Biochemist: The target is a glutaredoxin domain-containing protein from Treponema.

Target sequence: MEKTLTLFGSNHCGQCATALEYLRSNHINFEYVDITGSGKNLKRFLKMRDSMPLFDDVKKEGRIGIPCLSVNDGEQVFLGVEGLDLSAFR

Starting antibody Fv: VH: QVQLVQSGAEVKKPGASVKVSCKASGYTFTDDFLNWMRQAPGQGLEWMGWIYPKSAFSTYADKFQGRVTFTLDTSISTAYMELSRLRSDDTAVYYCAREGSEDEQDYIDKWGQGTLVTVSS VL: DVVMTQSPLSLPVTLGQPASISCRSSQSLVDSNGVNSLHWYLQKPGQSPQLLIYLGSNRFWGVPDRFSGSGSGTDFTLKISRVEAEDVGVYYCMQNSGSPFTFGQGTKLEIK

Predicted structure:
């Protein structure tokens, strides 16, 4: 079964640029969603984020929670991509 | 009926700051984005950024990054735009505008009446 | 940034005659569902802008049916079938498909 990958990020975020390069240099097929690009994109991210305890500490610290990699529309979510074993997503 | 009522006209000197308020009524304040635009005399419209009241998350056009701040007081359904280090080319009418959402599609459907900010020495 | 280019910038029209305003974007504004993030506004003299047409072709509540919008992708047109005196003002197209949101330069409609 083919996995759907979505990277939530921002064009104004240096860590997001690093995550994009990591996924691209490893030839990972994914959708990029710029949460600062439209209200629809931000709402899509927030709906996922605010339903998950994974983001509780991020929110307490006043951070938005990007970059964020979502597998199969939130079945599995990672805060960042550095050091992930990407072989599972090929 | 949706209304956006802005604070009154301001006259400022170069180097000062201005804070424009935008009081919303007729809808659930936290549901919809608020955009800020400005219009210099005799000129077109320029987008400054938006704030999403539900999250207080905001984004600013690059031109204004570092000089503009959007804030909220949700208890009185009011948004604020503060522009600092004013210069004469900041003279403009400033607008807040609601970006409503219907069927997951967003569009600006209501504008405030505008606030003239004049920057002169 | 998405550049929005309107033509004409000045539009003198005889009362009762049609008017047409073109708006072109430097990037496509249509999404995978066929929805265009292009909107038309009228700013009457001394007033704030008011919405006329949203999402390319949908007439906003209370807008007379002499106003219509058409086009998709990068090329859009606003038409007024019979210009009335109350139609005087500056017309703007605007895109919100991506940040920064941008406006056309404006088209000033005047009765000649």
């Amino acid at each position: 079964m083919e996995k759907t990958l979505t990277l939530f990020g921002s064009n104004h975020c240096g860590q997001c640029a690093t995550a994009l390069e990591y996924l691209r240099s490893n030839h990972i097929n994914f959708e990029y969603v710029d949460i600062t690009g439209s209200g629809k994109n931000l709402k899509r991210f927030l709906k996922m984020r605010d339903s998950m305890p994974l983001f509780d500490d991020v929110k307490k610290e006043g951070r938005i929670g990007i970059p964020c990699l979502s597998v199969n529309d939130g079945e599995q979510v990672f805060l960042g991509v550095e050091g992930l074993d990407l072989s599972a997503f090929r | 009926q949706v209304q956006l009522v802005q604070s009154g006209a301001e006259v400022k000197k170069p180097g000062a700051s201005v804070k424009v308020s935008c009081k919303a009524s007729g809808y659930t304040f936290t549901d919809d984005f608020l955009n800020w635009m400005r219009q210099a005399p005799g000129q077109g419209l320029e987008w400054m950024g938006w704030i999403y009241p539900k999250s207080a998350f905001s984004t600013y056009a690059d031109k204004f990054q570092g000089r503009v701040t959007f804030t909220l007081d949700t208890s009185i359904s009011t948004a604020y735009m503060e522009l600092s280090r004013l210069r004469s080319d900041d003279t403009a009418v400033y607008y807040c505008a609601r970006e409503g959402s219907e069927d997951e599609q967003d569009y600006i459907d209501k504008w405030g009446q505008g606030t003239l900010v004049t920057v002169s020495s | 940034d998405v550049v929005m280019t309107q033509s004409p910038l000045s539009l003198p029209v005889t009362l009762g005659q049609p008017a047409s305003i073109s708006c072109r974007s430097s990037q496509s504004l249509v999404d995978s569902n066929g929805v265009n993030s292009l909107h038309w506004y009228l700013q009457k003299p001394g007033q704030s802008p008011q919405l006329l047409i949203y999402l390319g072709s949908n007439r906003f509540w209370g807008v007379p049916d002499r106003f219509s919008g058409s086009g998709s992708g990068t090329d859009f047109t606003l038409k007024i079938s019979r210009v009335e005196a109350e139609d005087v003002g500056v017309y703007y197209c605007m895109q919100n498909s991506g940040s920064p949101f941008t406006f056309g330069q404006g088209t000033k409609l005047e009765i000649k």

Structural biologist: All structures and outcomes here are computed predictions, not measurements, and real binding may differ.

Biochemist: Numbering each chain sequentially, with H: for heavy, L: for light and no prefix for the target, is L:S97H likely to make the binder stickier?

Structural biologist: No, predicted binding is unchanged. Serine and histidine both merely graze G37 and S38 in a target loop. The starting Fv remains our working design.

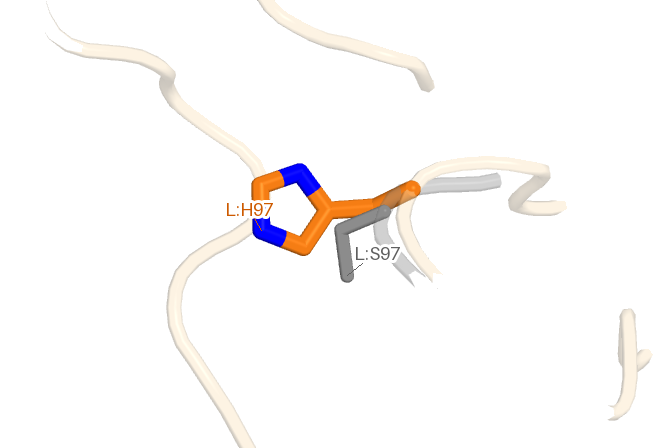
L:S97H, old side chain gray and new orange, with no target residue (blue elsewhere) near enough to draw. These views use one predicted model apiece and draw its polar contacts as dashes; some don't hold up in repeat predictions, and the text doesn't count them.

Biochemist: Do H:F33D, H:Y52F and L:S97T together improve complementarity?

Structural biologist: No, modelled binding worsens. H:F33 originally rests against G39, L42 and K43 on a target helix, and H:Y52 against L42, K43 and L46. The variant cannot be placed reliably. Burying aspartate there may be costly, but this round isolates no single mutation.

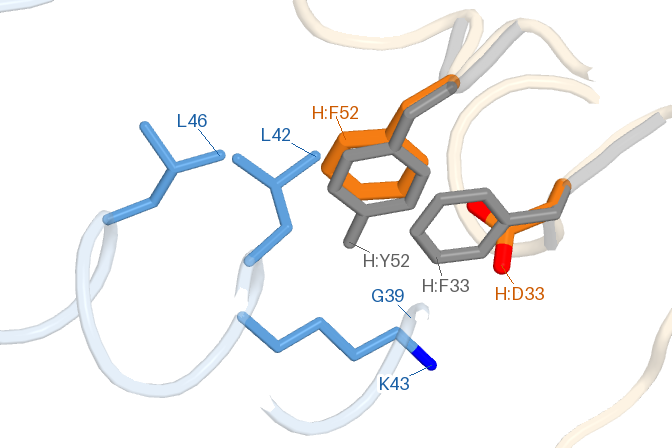
H:Y52F and H:F33D overlaid on the earlier pose, beside G39, L42, K43 and L46.

Biochemist: Is the H:F33R variant expected to bind less well than the working design?

Structural biologist: No, comparable binding is predicted, and it isn't kept. Arginine trades the ring's packing for a hydrogen bond to the G37 backbone, while L:S99 loses its backbone hydrogen bond and packing with G37. Gains and losses may cancel.

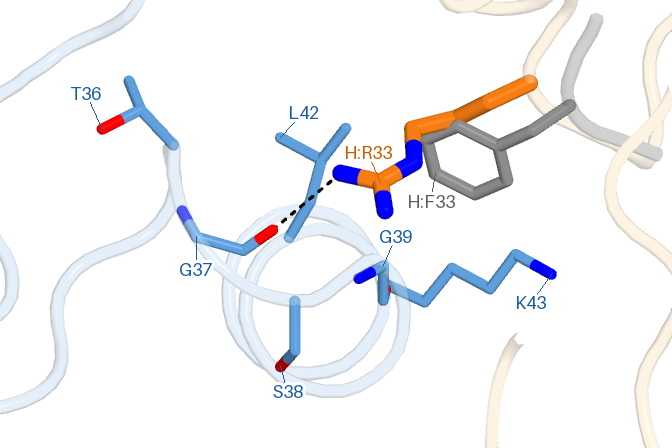
H:F33R with T36 through G39, L42 and K43.

Biochemist: Do H:D106R, L:S97A and L:S99N push predicted affinity up or down?

Structural biologist: Down, in the prediction, with no dependable binding geometry. H:D106 normally forms a salt bridge with K43, which arginine might repel, though disturbing L:S99 at G37 could also matter.

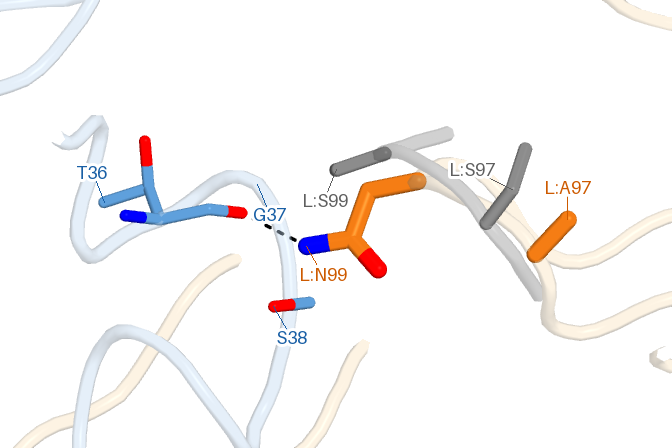
L:S99N and L:S97A near T36, G37 and S38.

Biochemist: Would a variant with H:W50T, H:Y52V and H:F57M be predicted to bind weaker or stronger?

Structural biologist: Weaker is the expectation, and its placement is uncertain. These CDR-H2 rings collectively cover T36, L42, K43, L46 and I64. Smaller side chains probably cover that largely nonpolar surface poorly, but their effects can't be separated.

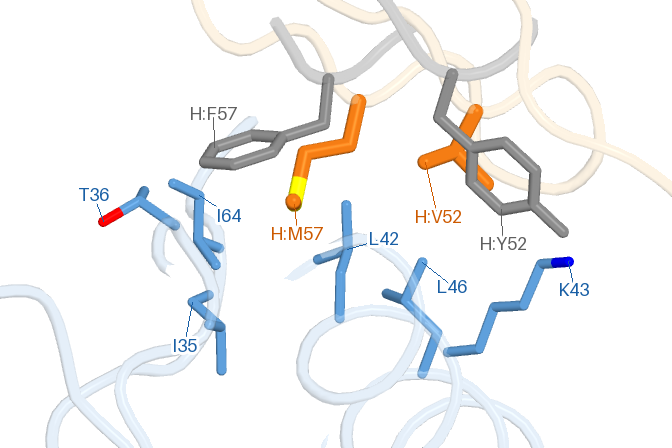
H:F57M and H:Y52V with T36, L42, K43, L46 and I64.

Biochemist: Is H:D106G likely to make the binder stickier?

Structural biologist: No, it is predicted to be less sticky, with no trustworthy pose. Glycine removes the salt bridge to K43 and offers no side chain in return, which may explain the loss.

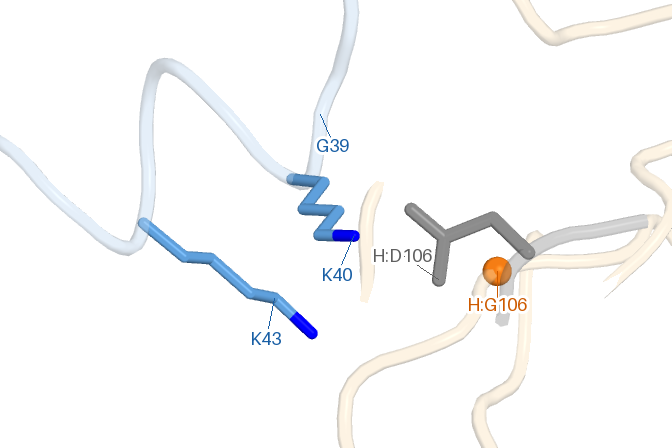
H:D106G beside G39, K40 and K43.

Biochemist: Does H:Y52M improve the fit?

Structural biologist: No, computed binding worsens, and the new contacts are uncertain. Methionine is hydrophobic but flexible, so it may not replace a flat ring lying across L42, K43 and L46.

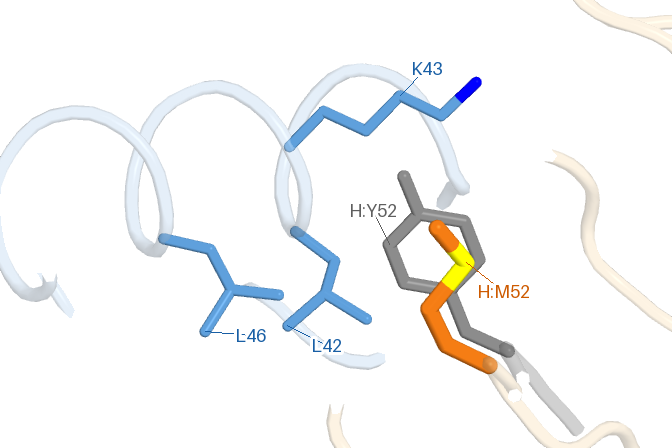
H:Y52M beside L42, K43 and L46.

Biochemist: Would H:F33S be expected to bind less well than the working design?

Structural biologist: Yes, weaker binding is predicted, without a clear pose. Serine is probably too short to cover G39, L42 and K43 as phenylalanine does. Since arginine is tolerated, reach may matter more than aromaticity.

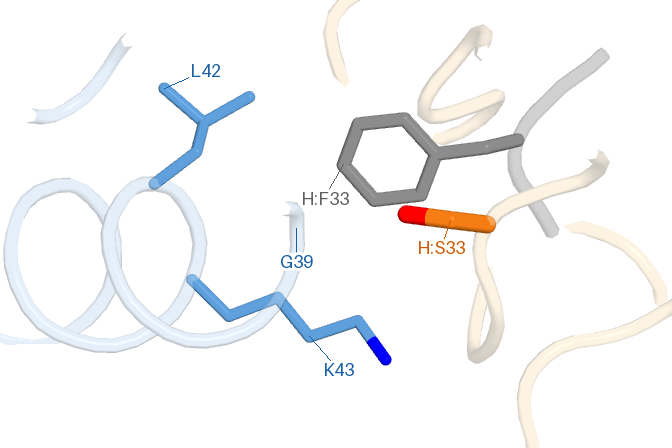
H:F33S beside G39, L42 and K43.

Biochemist: In your opinion, does H:S55I move modelled affinity up or down?

Structural biologist: Up, by a large predicted margin, so it becomes the working design. Serine only brushes L42 and L46, whereas isoleucine settles against L46, plausibly shielding that leucine from water. Elsewhere, L:F101 gains contact with S38.

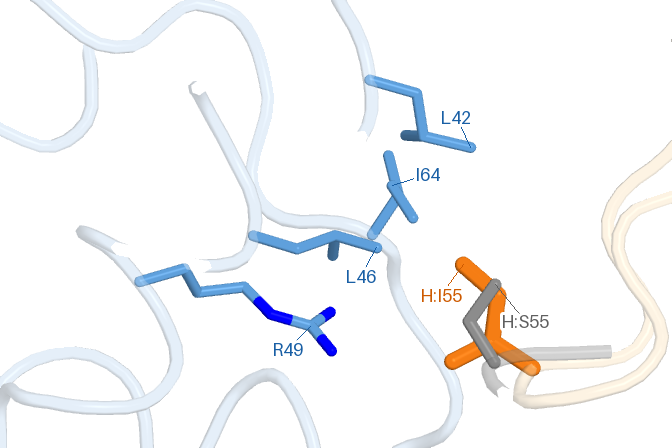
H:S55I among L42, L46, R49 and I64.

Biochemist: Would adding H:I55L, L:D31P and L:S99T make predicted binding weaker or stronger?

Structural biologist: Much weaker, as modelled. Leucine still meets L46, and threonine keeps the G37 contacts while adding a hydrogen bond to the T36 backbone, but proline removes a salt bridge to K40. H:W50 shifts from T36 and L42 to S38 and G39, L:F101 leaves S38, and L:N33 reaches K40. The lost charge pair is one suspect among several.

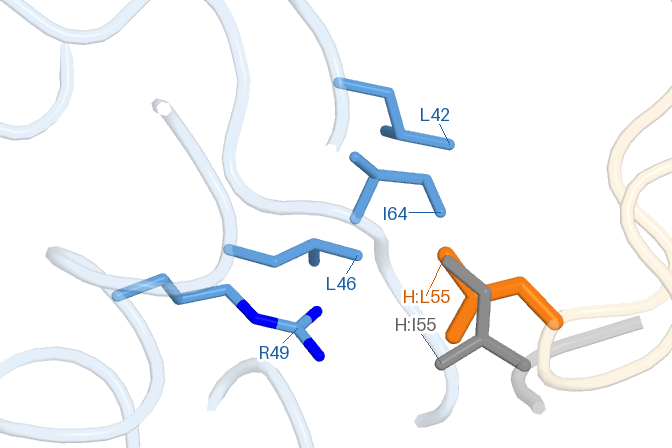
H:I55L in the triple variant, with L42, L46, R49 and I64.

Biochemist: Is H:I55L alone likely to make it stickier?

Structural biologist: No, we expect it to be less sticky. Both isomers contact L46, and H:S101 and H:E102 even gain backbone hydrogen bonds to K43, so the contacts don't explain the drop. Isoleucine stays.

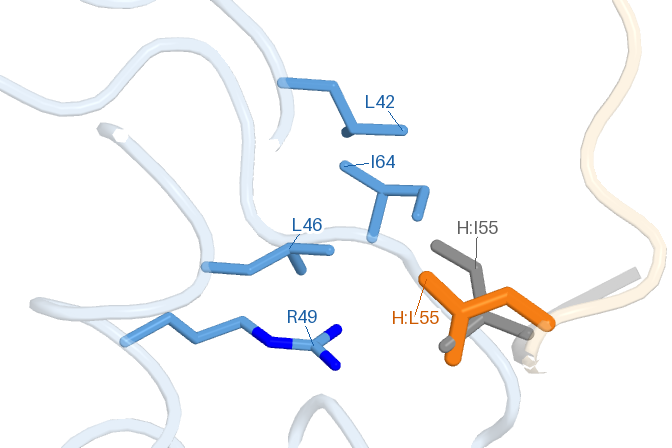
H:I55L alone, with L42, L46, R49 and I64.

Biochemist: Does H:Y52Q improve complementarity?

Structural biologist: No, predicted binding worsens sharply. In the working design, tyrosine spans L42 and L46; glutamine retains only L42. As with methionine, this suggests the helix favors a broad ring here.

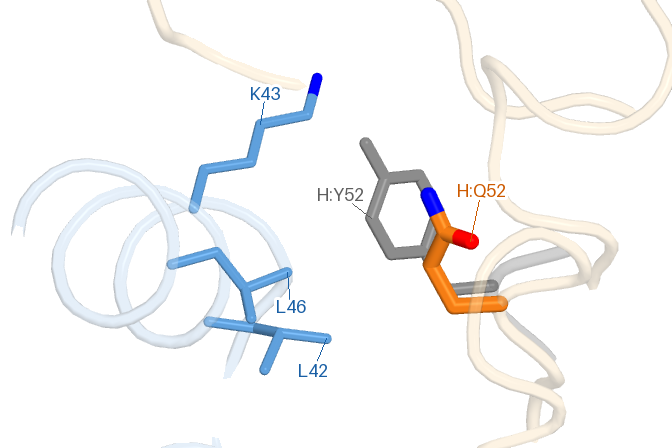
H:Y52Q beside L42, K43 and L46.

Biochemist: Is a variant with L:N33D, L:S97I and L:G98Q expected to bind less well?

Structural biologist: No, better binding is predicted, and all three join the working design. L:N33 has no consistent contact, whereas aspartate forms a salt bridge with K40. Before and after, L:97 just skims G37 and S38, and L:98 skims G37. The charge pair is the likeliest contributor, though it isn't tested alone.

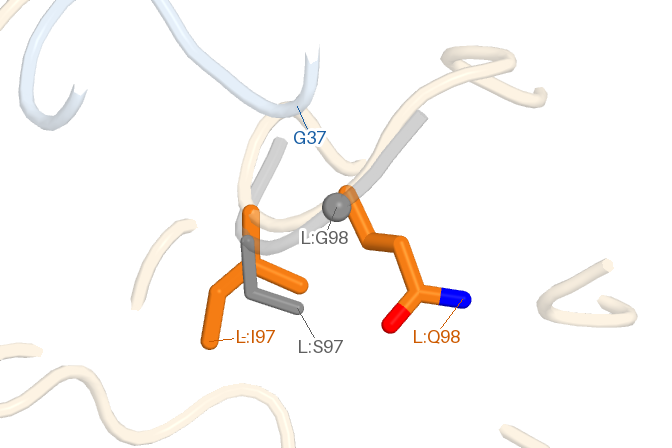
L:S97I and L:G98Q near G37.

Biochemist: Which way do H:Y52F, H:D106S and L:D33Y push computed affinity?

Structural biologist: Far down, by prediction. The salt bridges from H:D106 to K43 and L:D33 to K40 vanish, leaving serine grazing K40 and tyrosine grazing R44. Phenylalanine keeps L42 and L46 and adds K43, to which H:D31 gains a backbone hydrogen bond. That points toward the lost bridges without clearing H:Y52F.

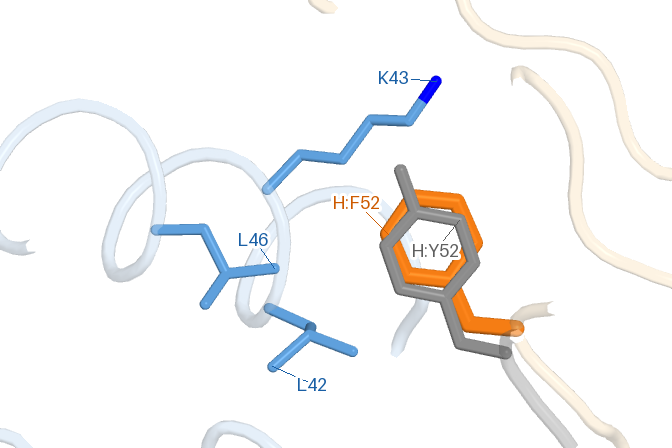
H:Y52F beside L42, K43 and L46.

Biochemist: Would H:D106Y be expected to bind weaker than the working design, or stronger?

Structural biologist: Stronger, according to the prediction, and it is kept. Tyrosine gives up the K43 salt bridge but lies against G39, K40 and K43, while H:W50 picks up S38 and H:Y52 regains K43. Lysines have long hydrocarbon stems, so a ring may more than repay the lost charge, as glycine cannot.

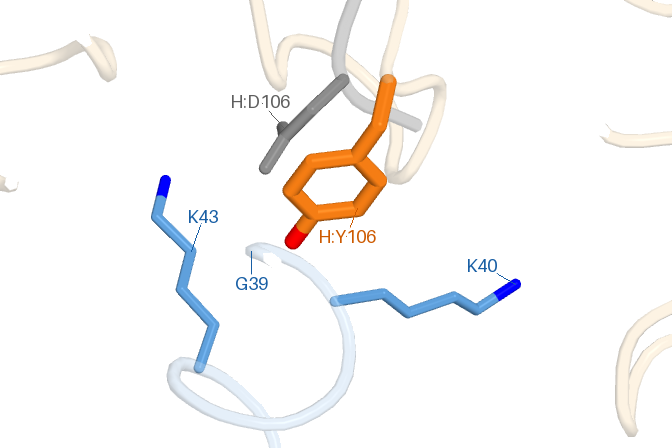
H:D106Y beside G39, K40 and K43.

Biochemist: Which design ranks highest overall?

Structural biologist: The one carrying H:S55I, H:D106Y, L:N33D, L:S97I and L:G98Q. It is predicted to bind far better than the start, with a confidently modelled interface.

Final sequence: VH: QVQLVQSGAEVKKPGASVKVSCKASGYTFTDDFLNWMRQAPGQGLEWMGWIYPKIAFSTYADKFQGRVTFTLDTSISTAYMELSRLRSDDTAVYYCAREGSEDEQYYIDKWGQGTLVTVSS VL: DVVMTQSPLSLPVTLGQPASISCRSSQSLVDSDGVNSLHWYLQKPGQSPQLLIYLGSNRFWGVPDRFSGSGSGTDFTLKISRVEAEDVGVYYCMQNIQSPFTFGQGTKLEIK

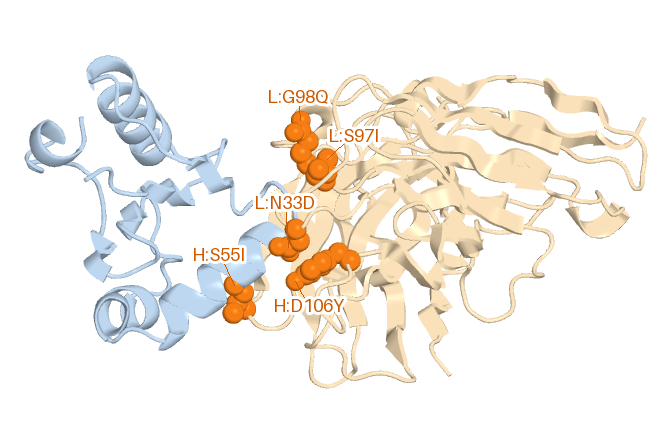
The final complex, target pale blue and binder pale orange, with mutated side chains as orange spheres.

Biochemist: So what does this target want from a binder?

Structural biologist: The predictions favor large, mostly aromatic side chains along its helix: H:F33 and H:Y52 over L42 and K43, H:Y106 across G39, K40 and K43, and isoleucine at H:55 against L46. H:W50 and H:F57 extend that cover from L42 to T36, with H:F57 also reaching I64.

They also favor acidic L:D31 and L:D33 around K40. H:S101 hydrogen-bonds to K43, while H:T59, the L:S99 backbone and L:F101 meet the loop at T36, G37 and S38 respectively.

They disfavor shrinking the aromatic cluster, flexible replacements at H:52, serine or leucine at H:55, and removing a lysine's acidic partner without supplying packing in its place.